Designing a minibinder against a Stormageddonvirus helix-turn-helix protein

A surface that mixes hydrophobic patches with charged groups poses a double problem: a binder must cover the former without stranding the latter away from water or a partner. Such was the site on this helix-turn-helix DNA binding domain protein from Stormageddonvirus, addressed here with a 91-residue helical minibinder. All structures and outcomes below were predicted by a structural model and, though plausible, have not been tested by experiment.

Target sequence: MTTTTEPKKPPRFATGALVAHNLRRLRTETGMSQKDFSDLCHASGLAWSPARMSNAETNAVPVNAIHELVALRDLLSKLLDRHVSLDEFFEPVPDGEPDLA

Starting binder: HYVFSKEDIQDIKHLLKRLQELLKEYASTLDSQEKIDAAERLIYRANDLLDFVDEIIEYYLDNGSEPTDEEFDSFADLSSDFFDEVIAVLD

Predicted complex (target, then binder):
């Protein structure tokens, strides 16, 4: 009988969770609530409700579309008045950093 | 409907390559050939998406004509299906 062993994944592979955490971090940096931010998403062509925003930030419904990442990055860049790269959605979560949700 | 700039296309291309490298790193940690083969199939699908970017969308952007809405939608759908499966494998 073959023993199946699946090693525990390092955190850097948990891409959905990383995107959720970094989206929450970046939105929080804007100072905007999920509702106000989702209203701006809608005006920018990303039809996200506050519930969809909340589900994205908790990874309950992952951000799983590349065009959504691009739209979120563009809005965040505008609101933060700096270039936000798509790579920032995949930044590792430092150990001991408080959960901001 | 969302229309990708040339800069957006380059950013998406970089992200696809990054996800492909993450899949390669993940596959190196596996001891199941079935799971390794599944990860490698996704790595090959990333190549198909990168070829799509290089051969169709970049040609249109470089020659002063943009892809149609249908071509942008098709690329977005294929890229998103790929990303969704990457999350399922890596999560």

The binder's first and third helices lay against the target. Each design added mutations to the current lead, initially the starting binder, and was compared with it.

Design 1. With S80E and L90I, predicted binding went down sharply. In the binder's third helix, S80 had hydrogen-bonded to the backbone of target I66, whereas the longer glutamate only rested against target N64. Isoleucine at 90 kept the contact with target F13 but lost a backbone hydrogen bond to target K9. Either loss could have contributed.

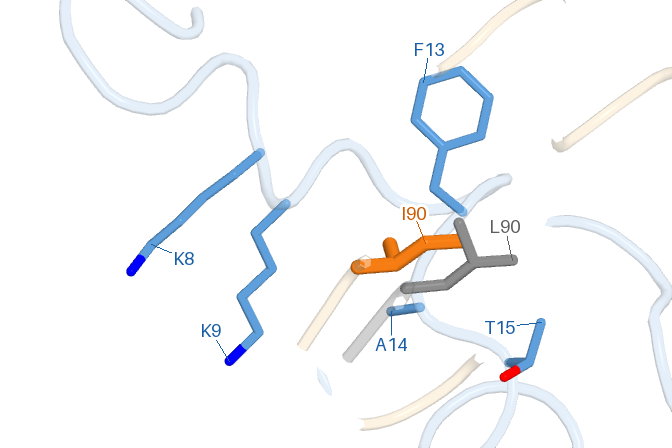
L90I near target K9 and F13, with the old side chain gray, the new one orange and target residues blue. In every panel, a dashed line is a polar contact in that particular model; only those that persist from model to model count as bonds in the text.

Design 2. Adding D11L, R18L and L90F was expected to make binding much weaker. In the first helix, binder D11 and R18 had formed salt bridges with target R73 and D87, respectively, which leucines cannot do. The model found no reliable placement for this variant, so its contacts could not be read.

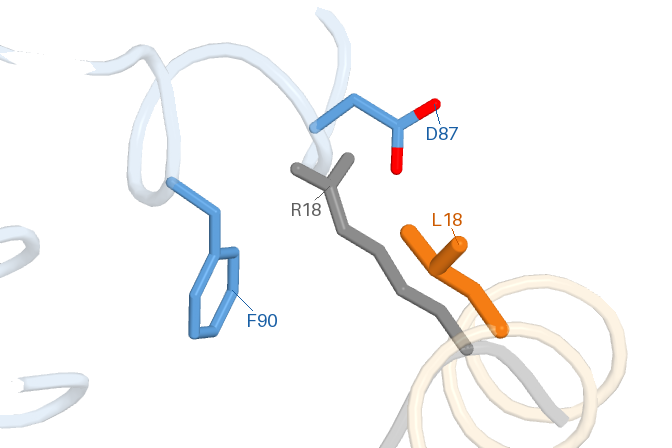
R18L near target D87 and F90, with the variant laid onto the earlier pose.

Design 3. When L22I and S80N were applied, predicted binding persisted essentially unchanged. Isoleucine, like leucine, lay against target F13. Asparagine preserved the hydrogen bond to the target's I66 backbone and added one to its H67, suggesting that another compact, neutral polar group suited position 80. Neither mutation was kept.

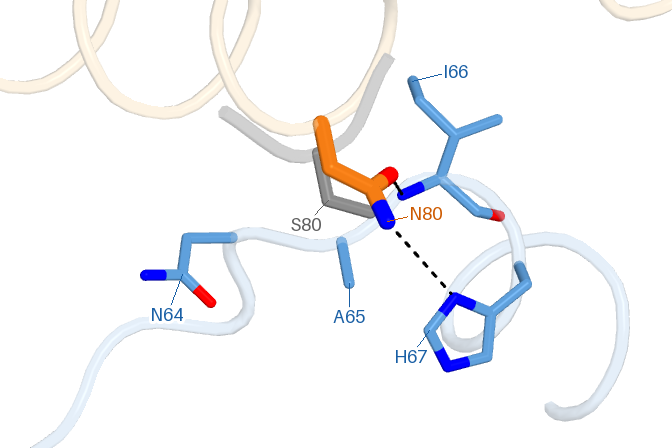
S80N beside target A65, I66 and H67.

Design 4. L22Q with L90Y was predicted to be detrimental to binding. Glutamine still touched target F13, but tyrosine moved to target A14 and gave up the backbone bond to target K9. The binder shifted, and its E25 and Y26 left target F13, so the hydrophobic cluster around that ring appeared to loosen.

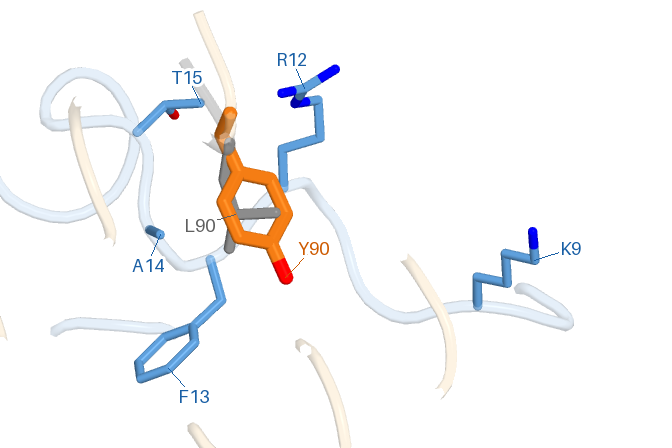
L90Y near target K9, F13 and A14.

Design 5. Under R18N, E25P and S80H, modelled binding fell steeply. Asparagine reduced the salt bridge with target D87 to a hydrogen bond, and histidine bonded to target N64 in place of the I66 backbone. Proline, which also tends to disrupt helices, abolished binder E25's salt bridge with target R12. The binder again changed position.

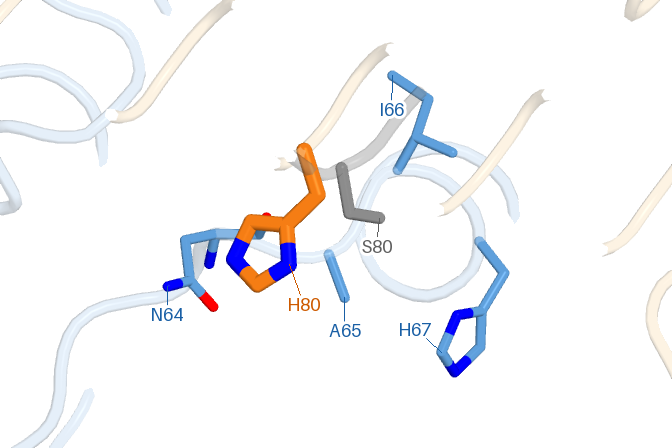
S80H beside target N64 and I66.

Design 6. Adding R18L and S80P made predicted binding far weaker. Leucine retained contact with target F90 but could neither bond to its backbone nor pair with target D87. Proline only grazed target N64 and A65. Both helices had thus surrendered polar attachments, a likely cause of the decline.

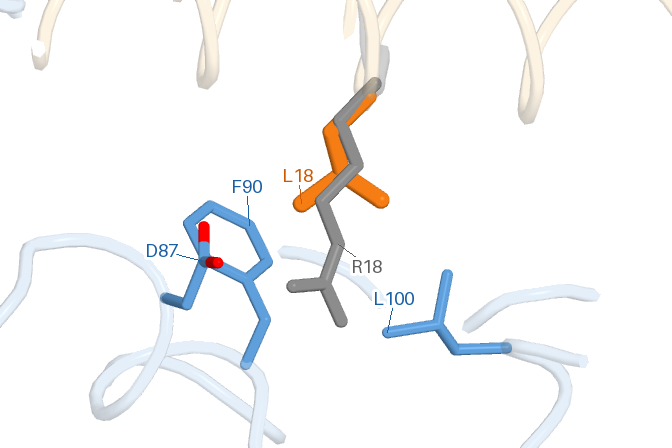
R18L facing target D87 and F90.

Design 7. With E25W and K35Y applied, the interaction was expected to weaken greatly. Tryptophan lay on target F13 but forfeited the salt bridge with target R12, and neighboring binder Y26 lost its own contact with that ring. Position 35, in the second helix, had made no steady contact, and tyrosine there merely brushed target P7.

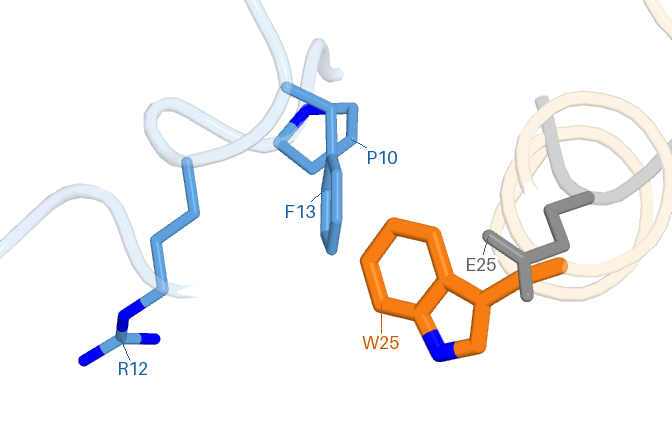
E25W near target R12 and F13.

Design 8. The combination of L22I, F83L and L90M was predicted to be about neutral for binding. Leucine at 83 kept phenylalanine's contacts with target N64, I66 and F90, though not L69, while binder positions 22 and 90 still met target F13. These hydrophobic exchanges seemed tolerable together, but the current lead stood.

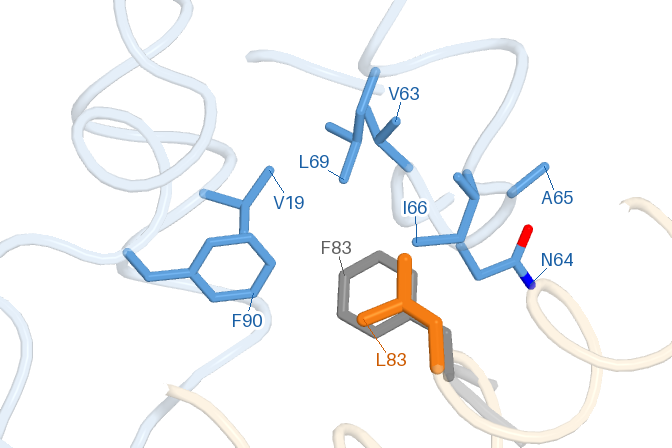
F83L among target N64, I66, L69 and F90.

Design 9. With F4M, D8T and E25Y, computed binding went down. Methionine in the binder's opening loop lost phenylalanine's contact with target H67. Threonine turned the salt bridge with target R73 into a hydrogen bond, and tyrosine left target R12 and F13 for K8. The loss of ion pairs at both ends of the first helix may have been costly.

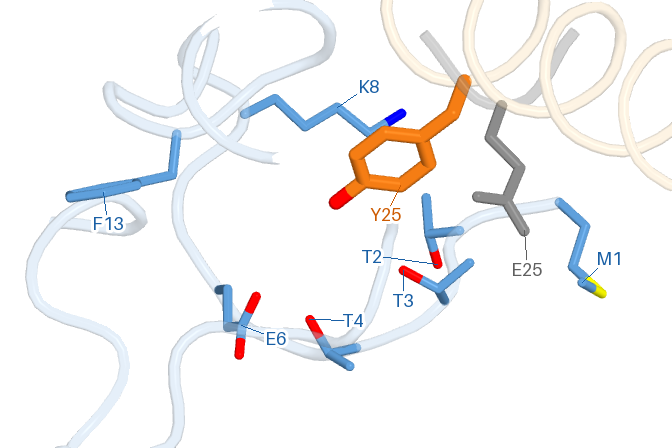
E25Y near target K8 and F13.

Design 10. Adding L15W and F83M was expected to leave binding much weaker. Tryptophan spread from target F90 onto I66 and L86, while methionine withdrew from the target's hydrophobic residues and touched only its N64. The large indole may have crowded a patch that binder positions 15 and 83 had shared.

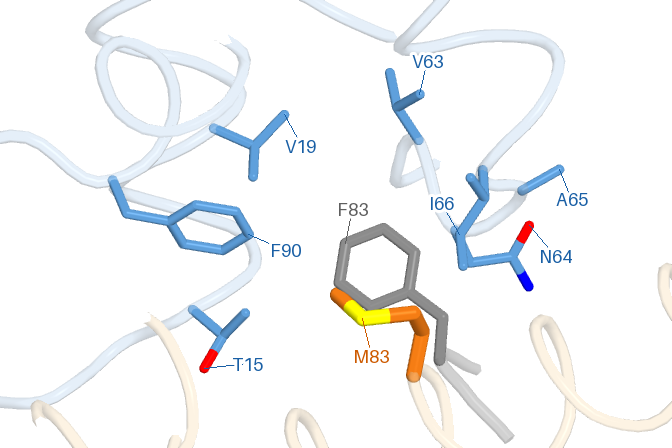
F83M near target N64, I66 and F90.

Design 11. When Y2F, L22R and E25R were applied, predicted binding weakened severely. Binder position 2 made no steady contact before or after. Arginine at 22 still lay on target F13, but arginine at 25 found no lasting partner. Replacing an acid that had paired with target R12 by a like charge was plausibly unfavorable.

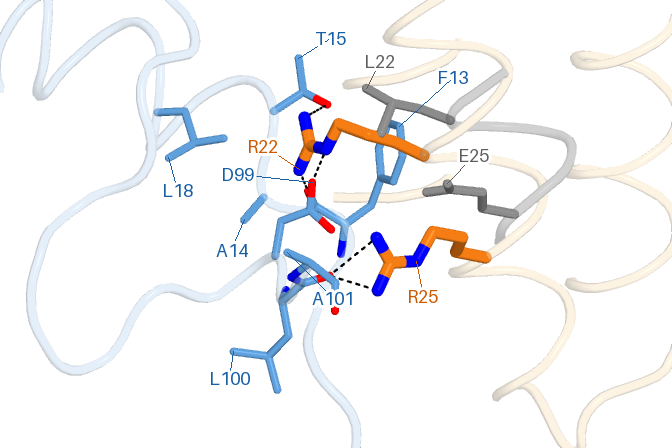
L22R and E25R near target F13 and T15.

Design 12. E25K with F83Y was predicted to be harmful to binding. Lysine exchanged the salt bridge with target R12 for one with target D99. Tyrosine kept phenylalanine's contacts and added target A65, but binder D84 lost its hydrogen bond to target N64. The new contacts apparently did not repay those lost.

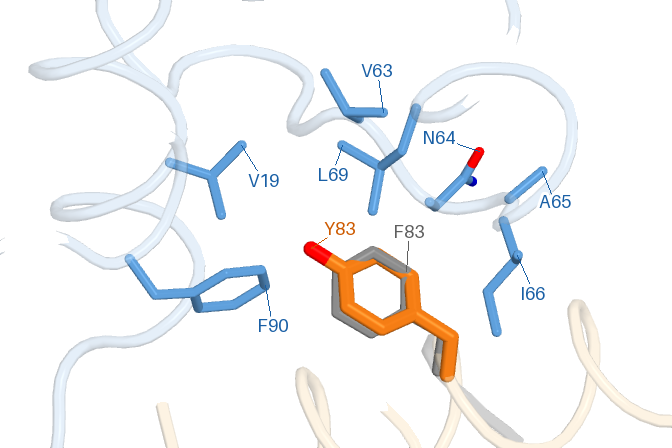
F83Y among target N64, A65, I66 and F90.

Design 13. With R18I and S80W, predicted binding dropped sharply. Isoleucine could not reproduce arginine's bonds to target D87 and F90, and tryptophan was probably too large for serine's place against the target's I66 backbone. No dependable bound arrangement emerged to check either idea.

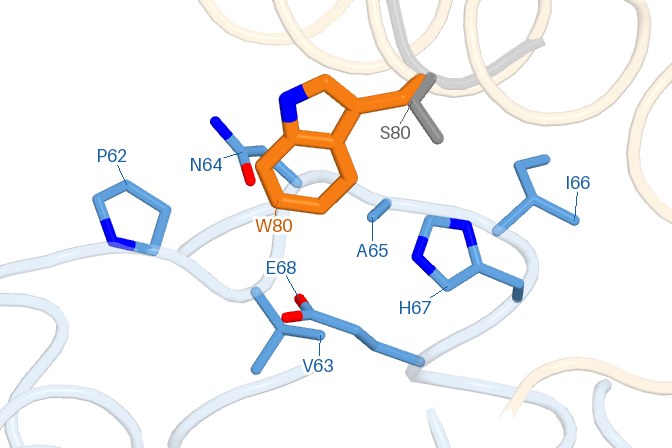
S80W near target A65, I66 and H67, with the variant laid onto the earlier pose.

Design 14. Adding D11S, A76S and S79V made predicted binding tighter. Serine at 11 traded the salt bridge with target R73 for hydrogen bonds to target S85 and D87, possibly because a neutral hydroxyl could approach that acid where aspartate would be repelled. Valine offered target I66 a more hydrophobic partner, and serine at 76, previously out of contact, just reached target I66 and H67. Binder E7 gained a hydrogen bond to target H83, although binder R18 lost its salt bridge. No single mutation could be credited, and all three passed into the current lead.

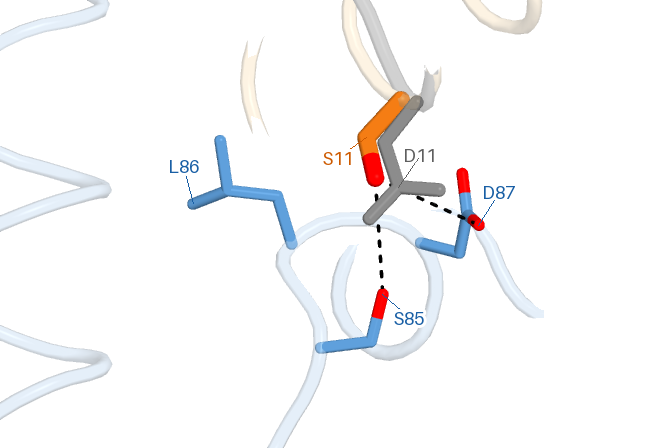
D11S beside target S85, L86 and D87, with the old binder laid onto the new pose.

Design 15. When T29E and D84S were applied, the interaction was predicted to strengthen. Late in the first helix, position 29 moved from target P7 to K8, whose positive charge may have suited glutamate, and binder Y26 settled along target K8, K9 and P10. Serine at 84 kept aspartate's hydrogen bond to target N64 without the charge. Both mutations were carried forward, their separate effects unresolved.

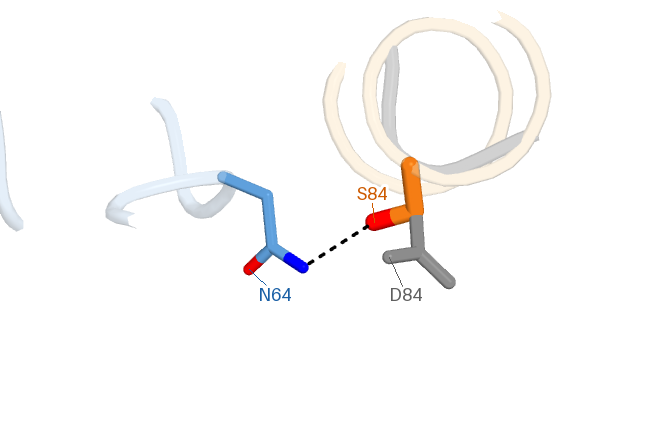
D84S beside target N64.

Design 16. Y26F with S80D was predicted to be detrimental to binding. Phenylalanine matched tyrosine's contacts along target K8 to P11, and aspartate kept the bond to the target's I66 backbone. Binder S84 packed less against target N64, but the contacts explained little. Partly burying a carboxylate was one possible cost.

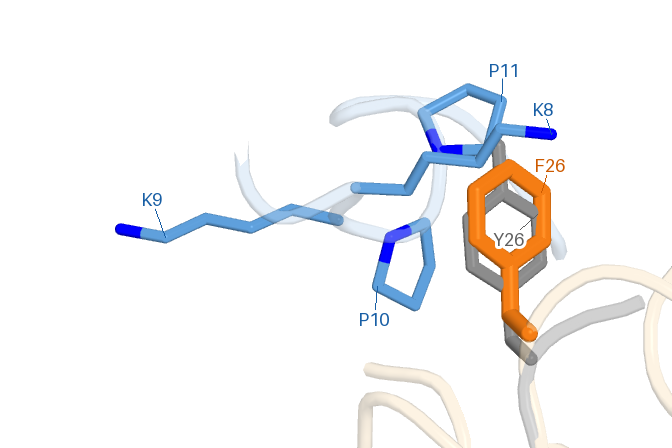
Y26F along target K8, K9, P10 and P11.

Design 17. With L90M and D91S, modelled binding went down. The binder's terminal aspartate had hydrogen-bonded to target T15, N59 and the G16 backbone, whereas serine scarcely touched target F13 and A14. Methionine moved from target P10 to F13 and bonded backbone to backbone with target T15. The binder shifted, and since L90M had been tolerated in design 8, the missing aspartate was the likelier cause.

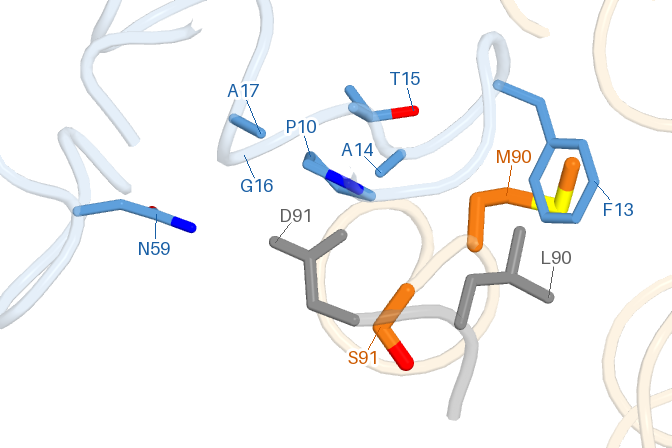
D91S and L90M near target F13, T15, G16 and N59.

Design 18. Adding H14R, S80D and I87Y was expected to make binding weaker. Arginine converted a hydrogen bond with target D87 into a salt bridge, and aspartate again bonded to the target's I66 backbone. Tyrosine extended isoleucine's contacts with target G16 and P62 to T15, V63 and N64. However, binder F4, V79 and F83 each lost a contact, so the added bulk may have disturbed the fit. S80D, shared with design 16, was also suspect.

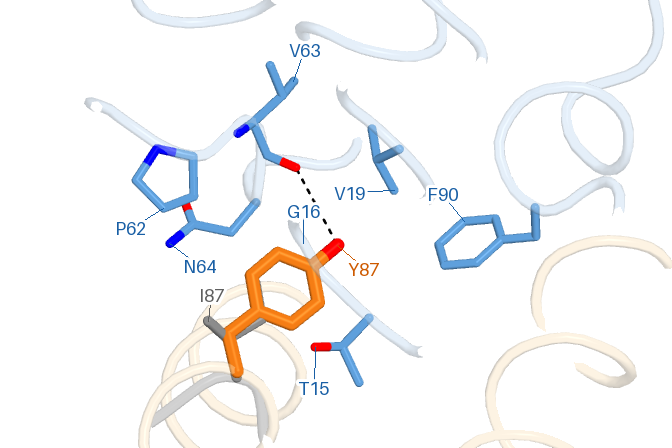
I87Y among target T15, G16, P62, V63 and N64.

The best binder overall was design 15, carrying D11S, T29E, A76S, S79V and D84S. It was predicted to bind better than the starting sequence, and its interface was modelled with confidence.

Final binder: HYVFSKEDIQSIKHLLKRLQELLKEYASELDSQEKIDAAERLIYRANDLLDFVDEIIEYYLDNGSEPTDEEFDSFSDLVSDFFSEVIAVLD

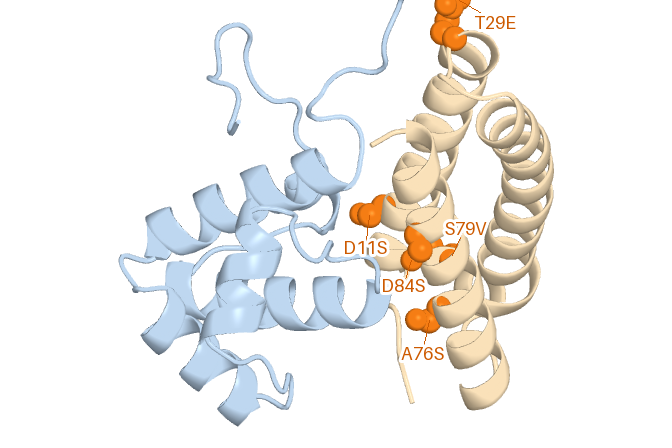
The final complex, with the target pale blue, the binder pale orange and side chains that differ from the start shown as orange spheres.

The predictions favored a hydrophobic center of moderate bulk, with binder F4, I12 and V79 on target I66, binder L15 and F83 on target F90, and binder I87 on target G16 and P62. Around it they favored small, neutral hydrogen-bonding residues: serine at binder 11 for target D87, serine or asparagine at 80 for the target's I66 backbone, and serine at 84 for target N64.

Charged residues seemed best placed at the edges. Binder D8 paired with target R73, E25 with target K8, and D91 bonded to target T15, G16 and N59, while R18 reached the target's F90 backbone. Binder Y26, E29 and L90 lay along the target's lysine- and proline-rich loop.

The predictions argued against replacing binder R18 or E25, shortening D91, putting acidic, bulky or proline residues at 80, and adding large aromatics at 15, 87 or 90. Because every design combined mutations, these preferences remained inferences.